# Shaping a minibinder against ribonuclease VapC

How can one helix complement a surface where acidic side chains, a cluster of arginines and a small nonpolar patch lie close together? That is the problem posed by this site on the bacterial ribonuclease VapC, faced here by a 90-residue helical minibinder. All structures and binding effects below are computed estimates that would need checking by experiment.

Target sequence: MILLDTNVLSALMRDTPDPAVVEWLDNQPAESIWTTSVTVFEIRIGIELLTPSRRRKRLDEIFSQLLDEDLDGRVQSFDLTAALAAGTIAATQQRIGRAVEIRDVQIAGIAASRHATLATRNTRHFDESGVDLVNPWD

Starting binder: GLTEREREDLRQDILLLIWGARRTARRARKLVNFKGDRATREEIEEHLAALREALRELAAVRDDVHPDDRDNYRYVVGSLRDMVRRLEAL

Folding the sequences together gives this model.
Amino acid sequence: MILLDTNVLSALMRDTPDPAVVEWLDNQPAESIWTTSVTVFEIRIGIELLTPSRRRKRLDEIFSQLLDEDLDGRVQSFDLTAALAAGTIAATQQRIGRAVEIRDVQIAGIAASRHATLATRNTRHFDESGVDLVNPWD
Amino acid sequence: GLTEREREDLRQDILLLIWGARRTARRARKLVNFKGDRATREEIEEHLAALREALRELAAVRDDVHPDDRDNYRYVVGSLRDMVRRLEAL
């Protein structure tokens, strides 16, 4: 199980999708590729904040097709076990003096609770979370 | 001629077609990469039909592609054609 975070999924939604991410994704089994409800939430906010336009409508359609057809509805929720894992990660980071980014900690909690690999460009955001990481741009 | 707004709306509509065609090529590439010669004839024909339809749709808008999108358009058309050749060889 590989969870795509927001920056990976957004890279597929550009006017020209990022070639590194496209190539990486093409080499993964389709059934291994998931995202999280936190990423869905973040992308939905970004689309909703755009002024109503043909571009906003296109992005909404692309996002719906990514979720329904490319991911086949494979979205992991921020449920009780993820929340407990996220709390442990957040507390650990706070004890060592690191800034706690709530969305990052929630995504890390989902990944930890599912024993999943997290695909992200910002691997440094997750360095001390104990989560397995992959950067599709490497 | 078209107004500036109409040109921008047309550009967005064509960008959606290009995105859909790239997705069609990606799905066909996964079939080749993860099944190869184990793909059924029905699976191959389904992907070939989708690839050929995407090529027809992109051909219909070729002259309307925004100058900044032409490299993206050409890349996707090339990808579709490559996937047709690869699936026909199976």

Each variant is compared with the template, meaning the best design so far, initially the starting binder.

## The middle of helix 1 and its flanks

How do W19L, K30A and N72L together change affinity for the target? They probably lower it greatly. In the template, binder W19 rests on target I62, Q65 and L66, binder K30 hydrogen-bonds to the target backbone at L25 and Q28, and binder N72, on helix 3, touches target T16. The variant cannot be placed reliably, and no single replacement can take the blame.

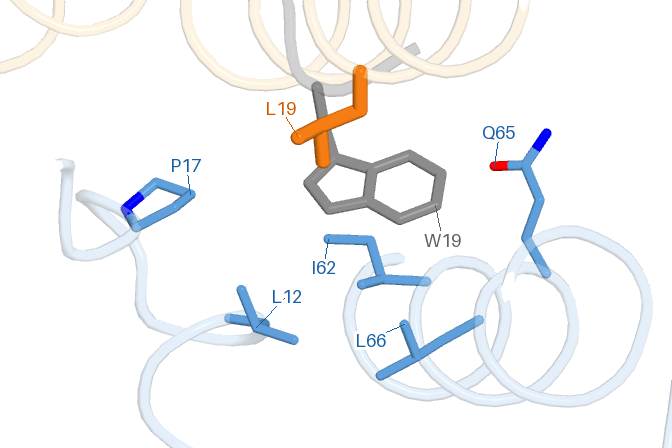
W19L is shown near target I62, Q65 and L66, with the old side chain gray, the new one orange and target residues blue. Each close-up shows one of several predicted models, with close polar atoms joined by dashes; the text counts only contacts that most of the models share.

Does the variant with W19I and R23D lose or gain affinity? It is predicted to lose a great deal. Isoleucine offers less surface than tryptophan, and aspartate puts a negative charge where binder R23 forms salt bridges with target E69 and D70. Lost packing and repulsion are both plausible, though the variant's position is uncertain.

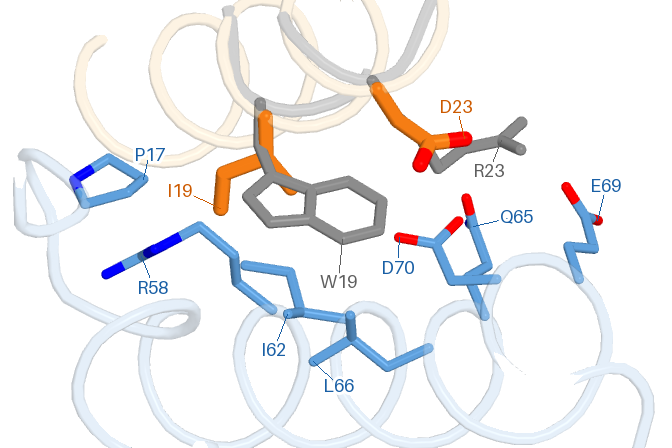
W19I and R23D are laid onto the template's pose, near target I62, L66, E69 and D70.

Is the binder better or worse after R23N alone? It is expected to bind worse. No dependable complex emerges, but short, neutral asparagine cannot make salt bridges to target E69 and D70, which suggests that arginine's charge and reach matter.

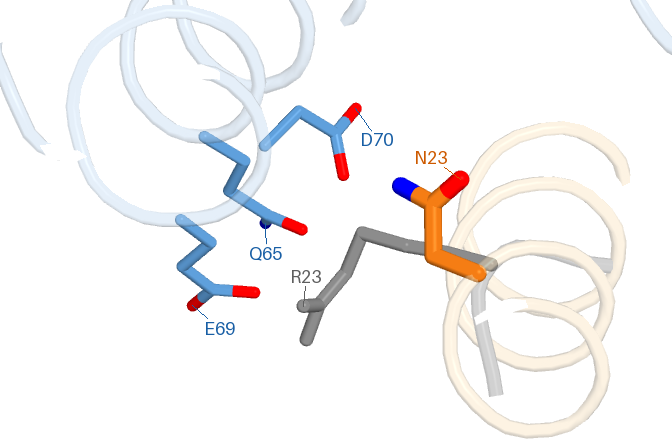
R23N is shown beside target Q65, E69 and D70.

What does R26K do to affinity? It probably raises it, and this variant becomes the template. Lysine keeps the salt bridge to target D70 but gives up packing against target D26. Elsewhere, binder R11 pairs with target D15, and binder W19 trades packing on target Q65 for a hydrogen bond, so the benefit may be indirect.

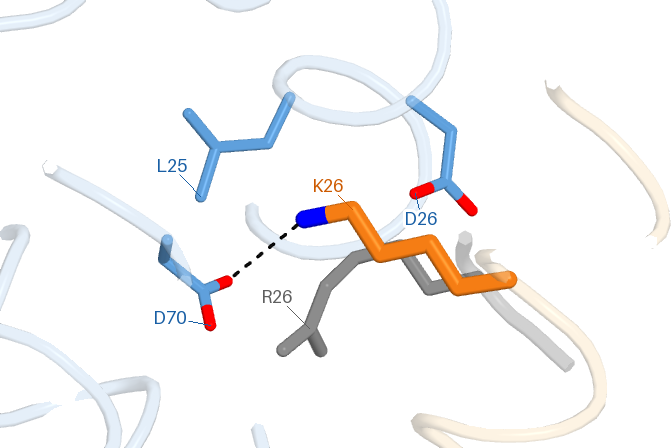
R26K is shown with target L25, D26 and D70.

Do G20K, R22H and K26R together cost or add affinity? The predicted gain is large, and all three carry forward, returning position 26 to arginine. Where glycine has no lasting contact, binder K20 forms a salt bridge with target E61. Binder H22 settles against target P17, which the arginine only grazes, and binder R26 retains the bridge to target D70. The added charge pair is an attractive explanation, but this variant does not isolate it.

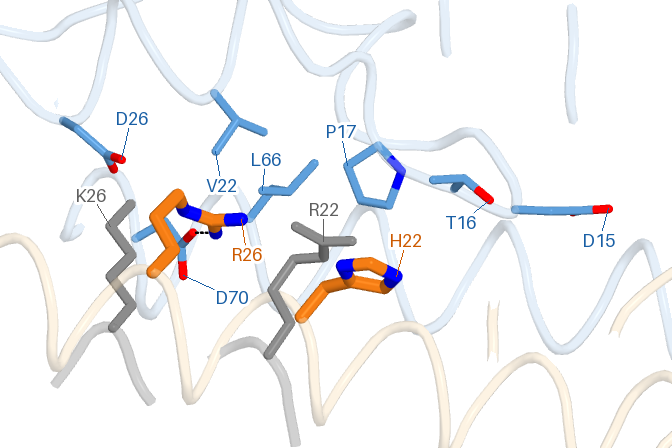
K26R and R22H are shown among target P17, V22, D26 and D70.

Is binding stronger or weaker after D9E and K20L? It is modelled as much weaker. Binder E9 still touches target R54 but loses the aspartate's salt bridge, so keeping a charge does not guarantee keeping its partner. Binder L20 lies against target Q65 instead of pairing with target E61. Either lost bridge could contribute.

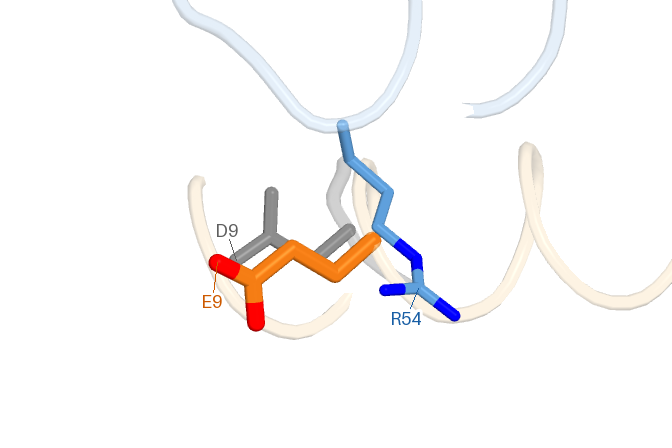
D9E is shown next to target R54.

How does W19F affect affinity? It probably lowers it sharply. The template's tryptophan hydrogen-bonds to the backbone of target L12 and contacts target P17, I62, Q65 and L66. Phenylalanine keeps only the contacts with target I62 and L66. An aromatic ring alone seems insufficient here without the indole's breadth and NH donor.

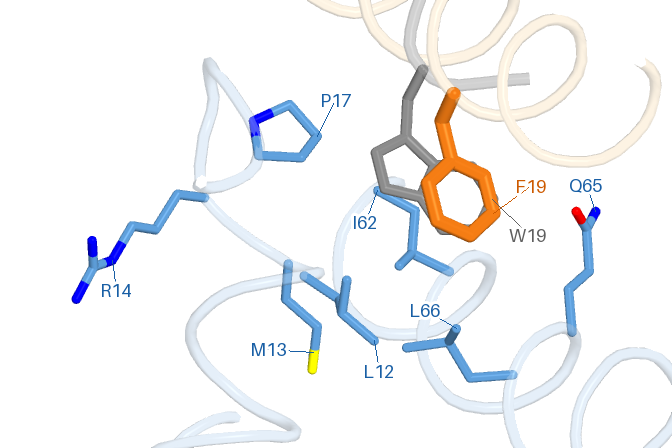
W19F is shown among target L12, P17, I62, Q65 and L66.

## The ends of helix 1 and the contact from helix 3

Does the F34R variant gain or lose affinity? It is predicted to lose. Binder F34, at the far end of helix 1, lies across target N27, Q28 and P29, whereas arginine finds no stable partner. Binder R29 also loses its salt bridge to target D26. A flat ring apparently suits this stretch despite its polar residues.

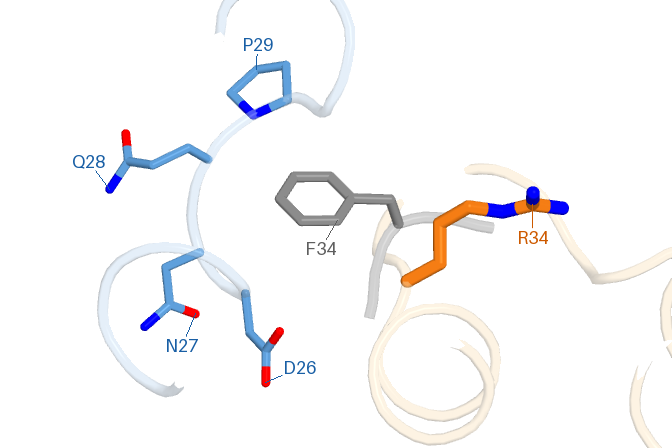
F34R is shown beside target N27, Q28 and P29.

Is the binder better or worse with L16M, R29F and F34N? It is expected to bind worse. Binder M16 preserves leucine's contacts with target R58, E61 and I62. However, binder F29 merely brushes target D26, the arginine's salt-bridge partner, and binder N34 lets go of target N27, Q28 and P29. Those two replacements are the likelier causes.

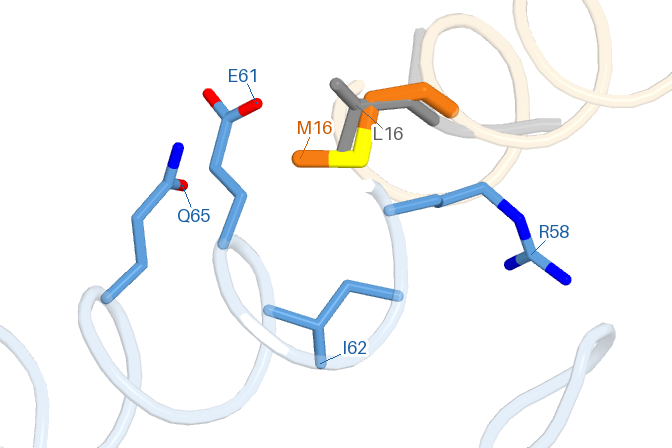
L16M is shown against target R58, E61 and I62.

How do D9L, D13L and R26K change affinity? They probably reduce it greatly. Binder D9 and D13 both form salt bridges with target R54, which leucines cannot do. The variant has no trustworthy placement, but since R26K alone is favorable in an earlier template, suspicion falls on removing the acids.

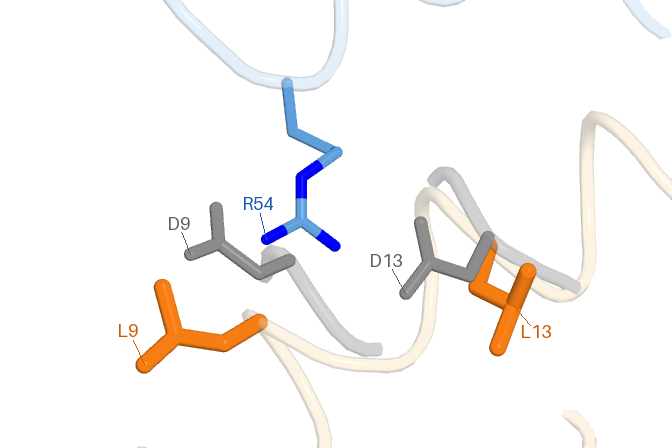
D9L and D13L are laid onto the template's pose beside target R54.

Is affinity lost or gained with N33R and N72H? It is predicted to rise, and both replacements enter the template. Binder R33 touches and hydrogen-bonds to target N27, replacing asparagine's bond to the backbone of target D26. Binder H72 gives up hydrogen bonds to target D15 and T16 but rests against both T16 and P17 of that loop. Meanwhile, binder R26 switches its salt bridge from target D70 to target D26. The credit cannot be divided between the replacements.

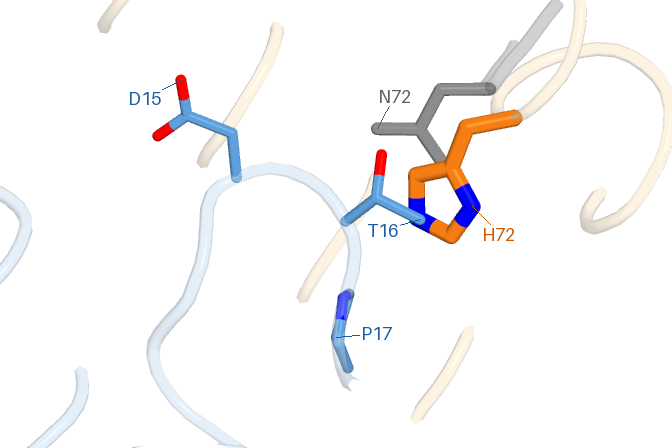
N72H is shown with target D15, T16 and P17.

Does the binder hold better or worse after K20I and H72G? Computed binding is far worse. Isoleucine forfeits the salt bridge to target E61, and glycine leaves only a glancing contact with target T16 where histidine covers target T16 and P17. Both losses may count.

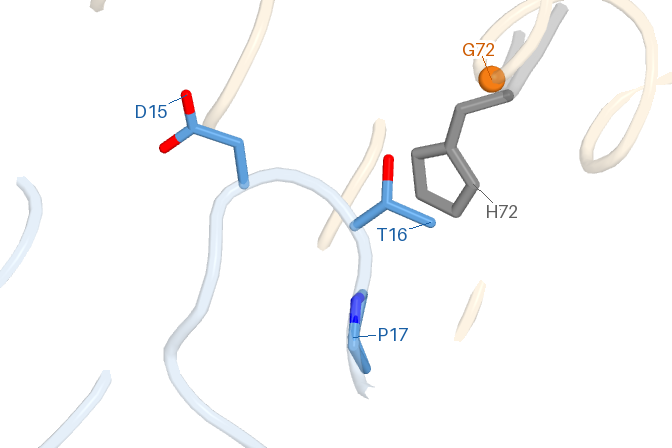
H72G is shown near target T16 and P17.

What happens to affinity with D9A and K30T? It probably falls steeply. Alanine cannot pair with target R54, and threonine is likely too short to reproduce lysine's hydrogen bonds to the target backbone at L25 and Q28. This reasoning rests on the template, because the variant's binding position is unresolved.

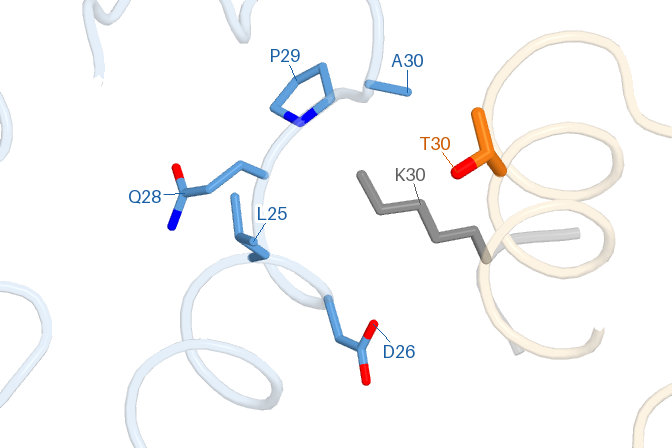
K30T is shown beside target L25, D26 and Q28.

## Along the binding face of helix 1

Does the variant with W19Y, R33Q and F34V gain or lose affinity? It is predicted to lose heavily. Binder Y19 hydrogen-bonds to target D70 instead of the backbone of target L12, binder Q33 loses the bond to target N27, and binder V34 makes no lasting contact. The whole binder shifts, bringing its E8 near the like-charged target D15, so the causes are entangled.

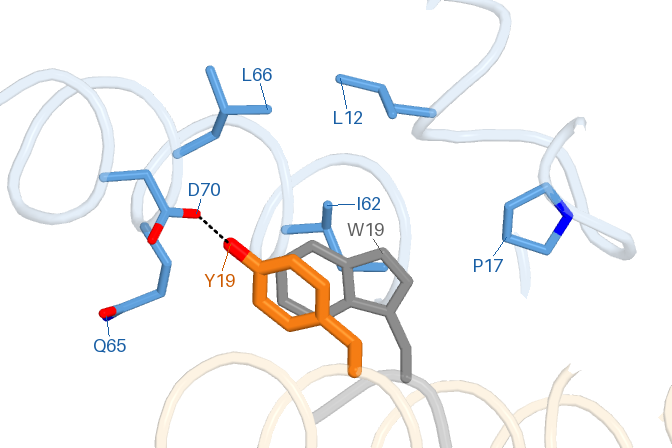
W19Y is shown among target L12, I62, Q65 and D70.

Is binding tighter or looser after R29Y and K30L? It is expected to be much looser. Binder R29 only skims target D26 in this template, while binder K30 donates hydrogen bonds to the target backbone that a leucine side chain cannot supply. That points tentatively to position 30, although no reliable complex confirms it.

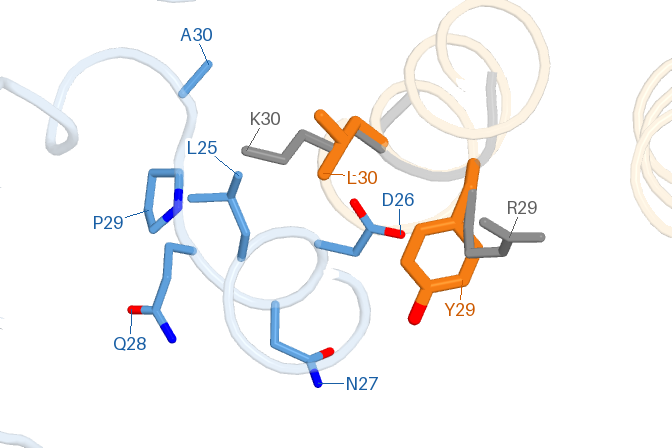
K30L and R29Y are laid onto the template's pose near target L25, D26 and Q28.

How does L15E alter affinity? It probably lowers it a great deal. Binder L15 lies against target D15 and R58. Glutamate gains a salt bridge to target R58 but also sits close to the negative target D15. Repulsion, along with the cost of stripping water from a charge, may outweigh the new pair.

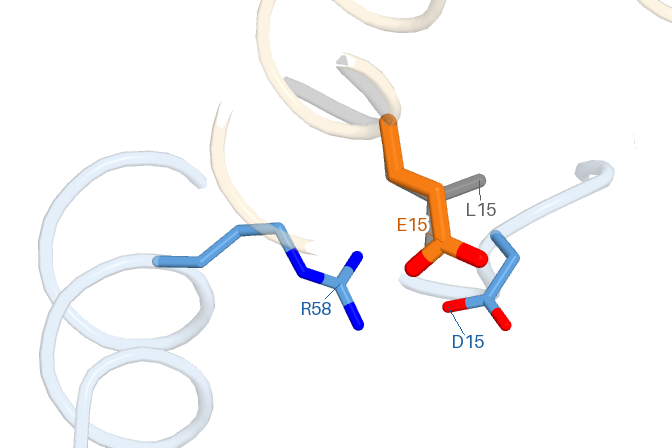
L15E is shown with target D15 and R58.

Do L15H, W19V and R23I add or cost affinity? The predicted cost is large. Binder H15 loses leucine's contact with target R58, and binder V19 reaches only target I62. Binder I23 touches target Q65 and L66 but sacrifices the salt bridge to target D70. The new packing seems too little to compensate.

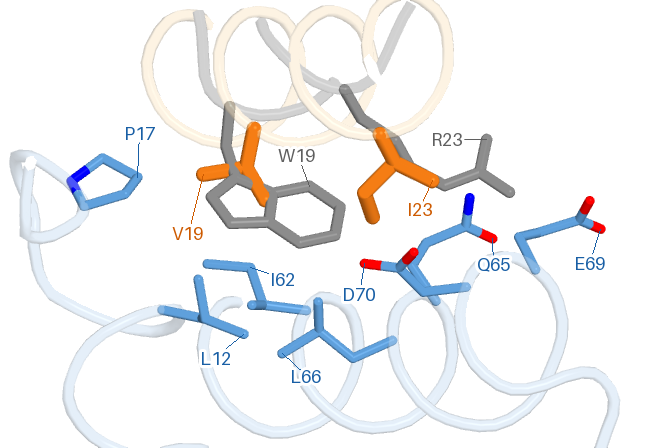
R23I and W19V are shown near target I62, Q65, L66 and D70.

## The whole interface

The best design overall carries G20K, R22H, N33R and N72H. It is predicted to bind far better than the starting binder, with a confidently modelled interface.

Final binder: GLTEREREDLRQDILLLIWKAHRTARRARKLVRFKGDRATREEIEEHLAALREALRELAAVRDDVHPDDRDHYRYVVGSLRDMVRRLEAL

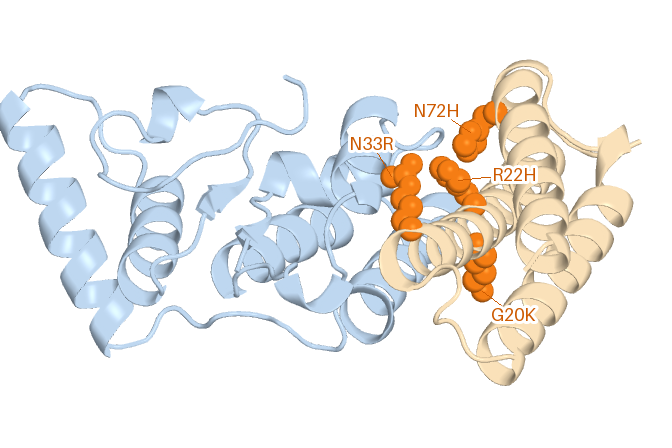
The final complex is shown with the target pale blue, the binder pale orange and side chains that differ from the start as orange spheres.

What does this target want from a binder? The predictions favor a long helix centered on tryptophan at position 19, covering target I62 and L66 while hydrogen-bonding to the backbone of target L12. Binder L15 and L16 supply neighboring nonpolar contacts. Around them, charges complement the site: binder D9 and D13 face target R54, while binder K20, R23 and R26 meet target E61, D70 and D26, respectively.

At the far end, the favored arrangement has binder K30 bonding to the target backbone, binder R33 reaching target N27 and binder F34 providing a flat ring. Histidines at binder positions 22 and 72 add packing, though their separate contributions are untested.

Single replacements argue most directly against a smaller ring at binder position 19, an acid at 15, a short neutral residue at 23 and arginine at 34. Combined replacements also caution against removing the charges at binder positions 9, 13, 20 and 30.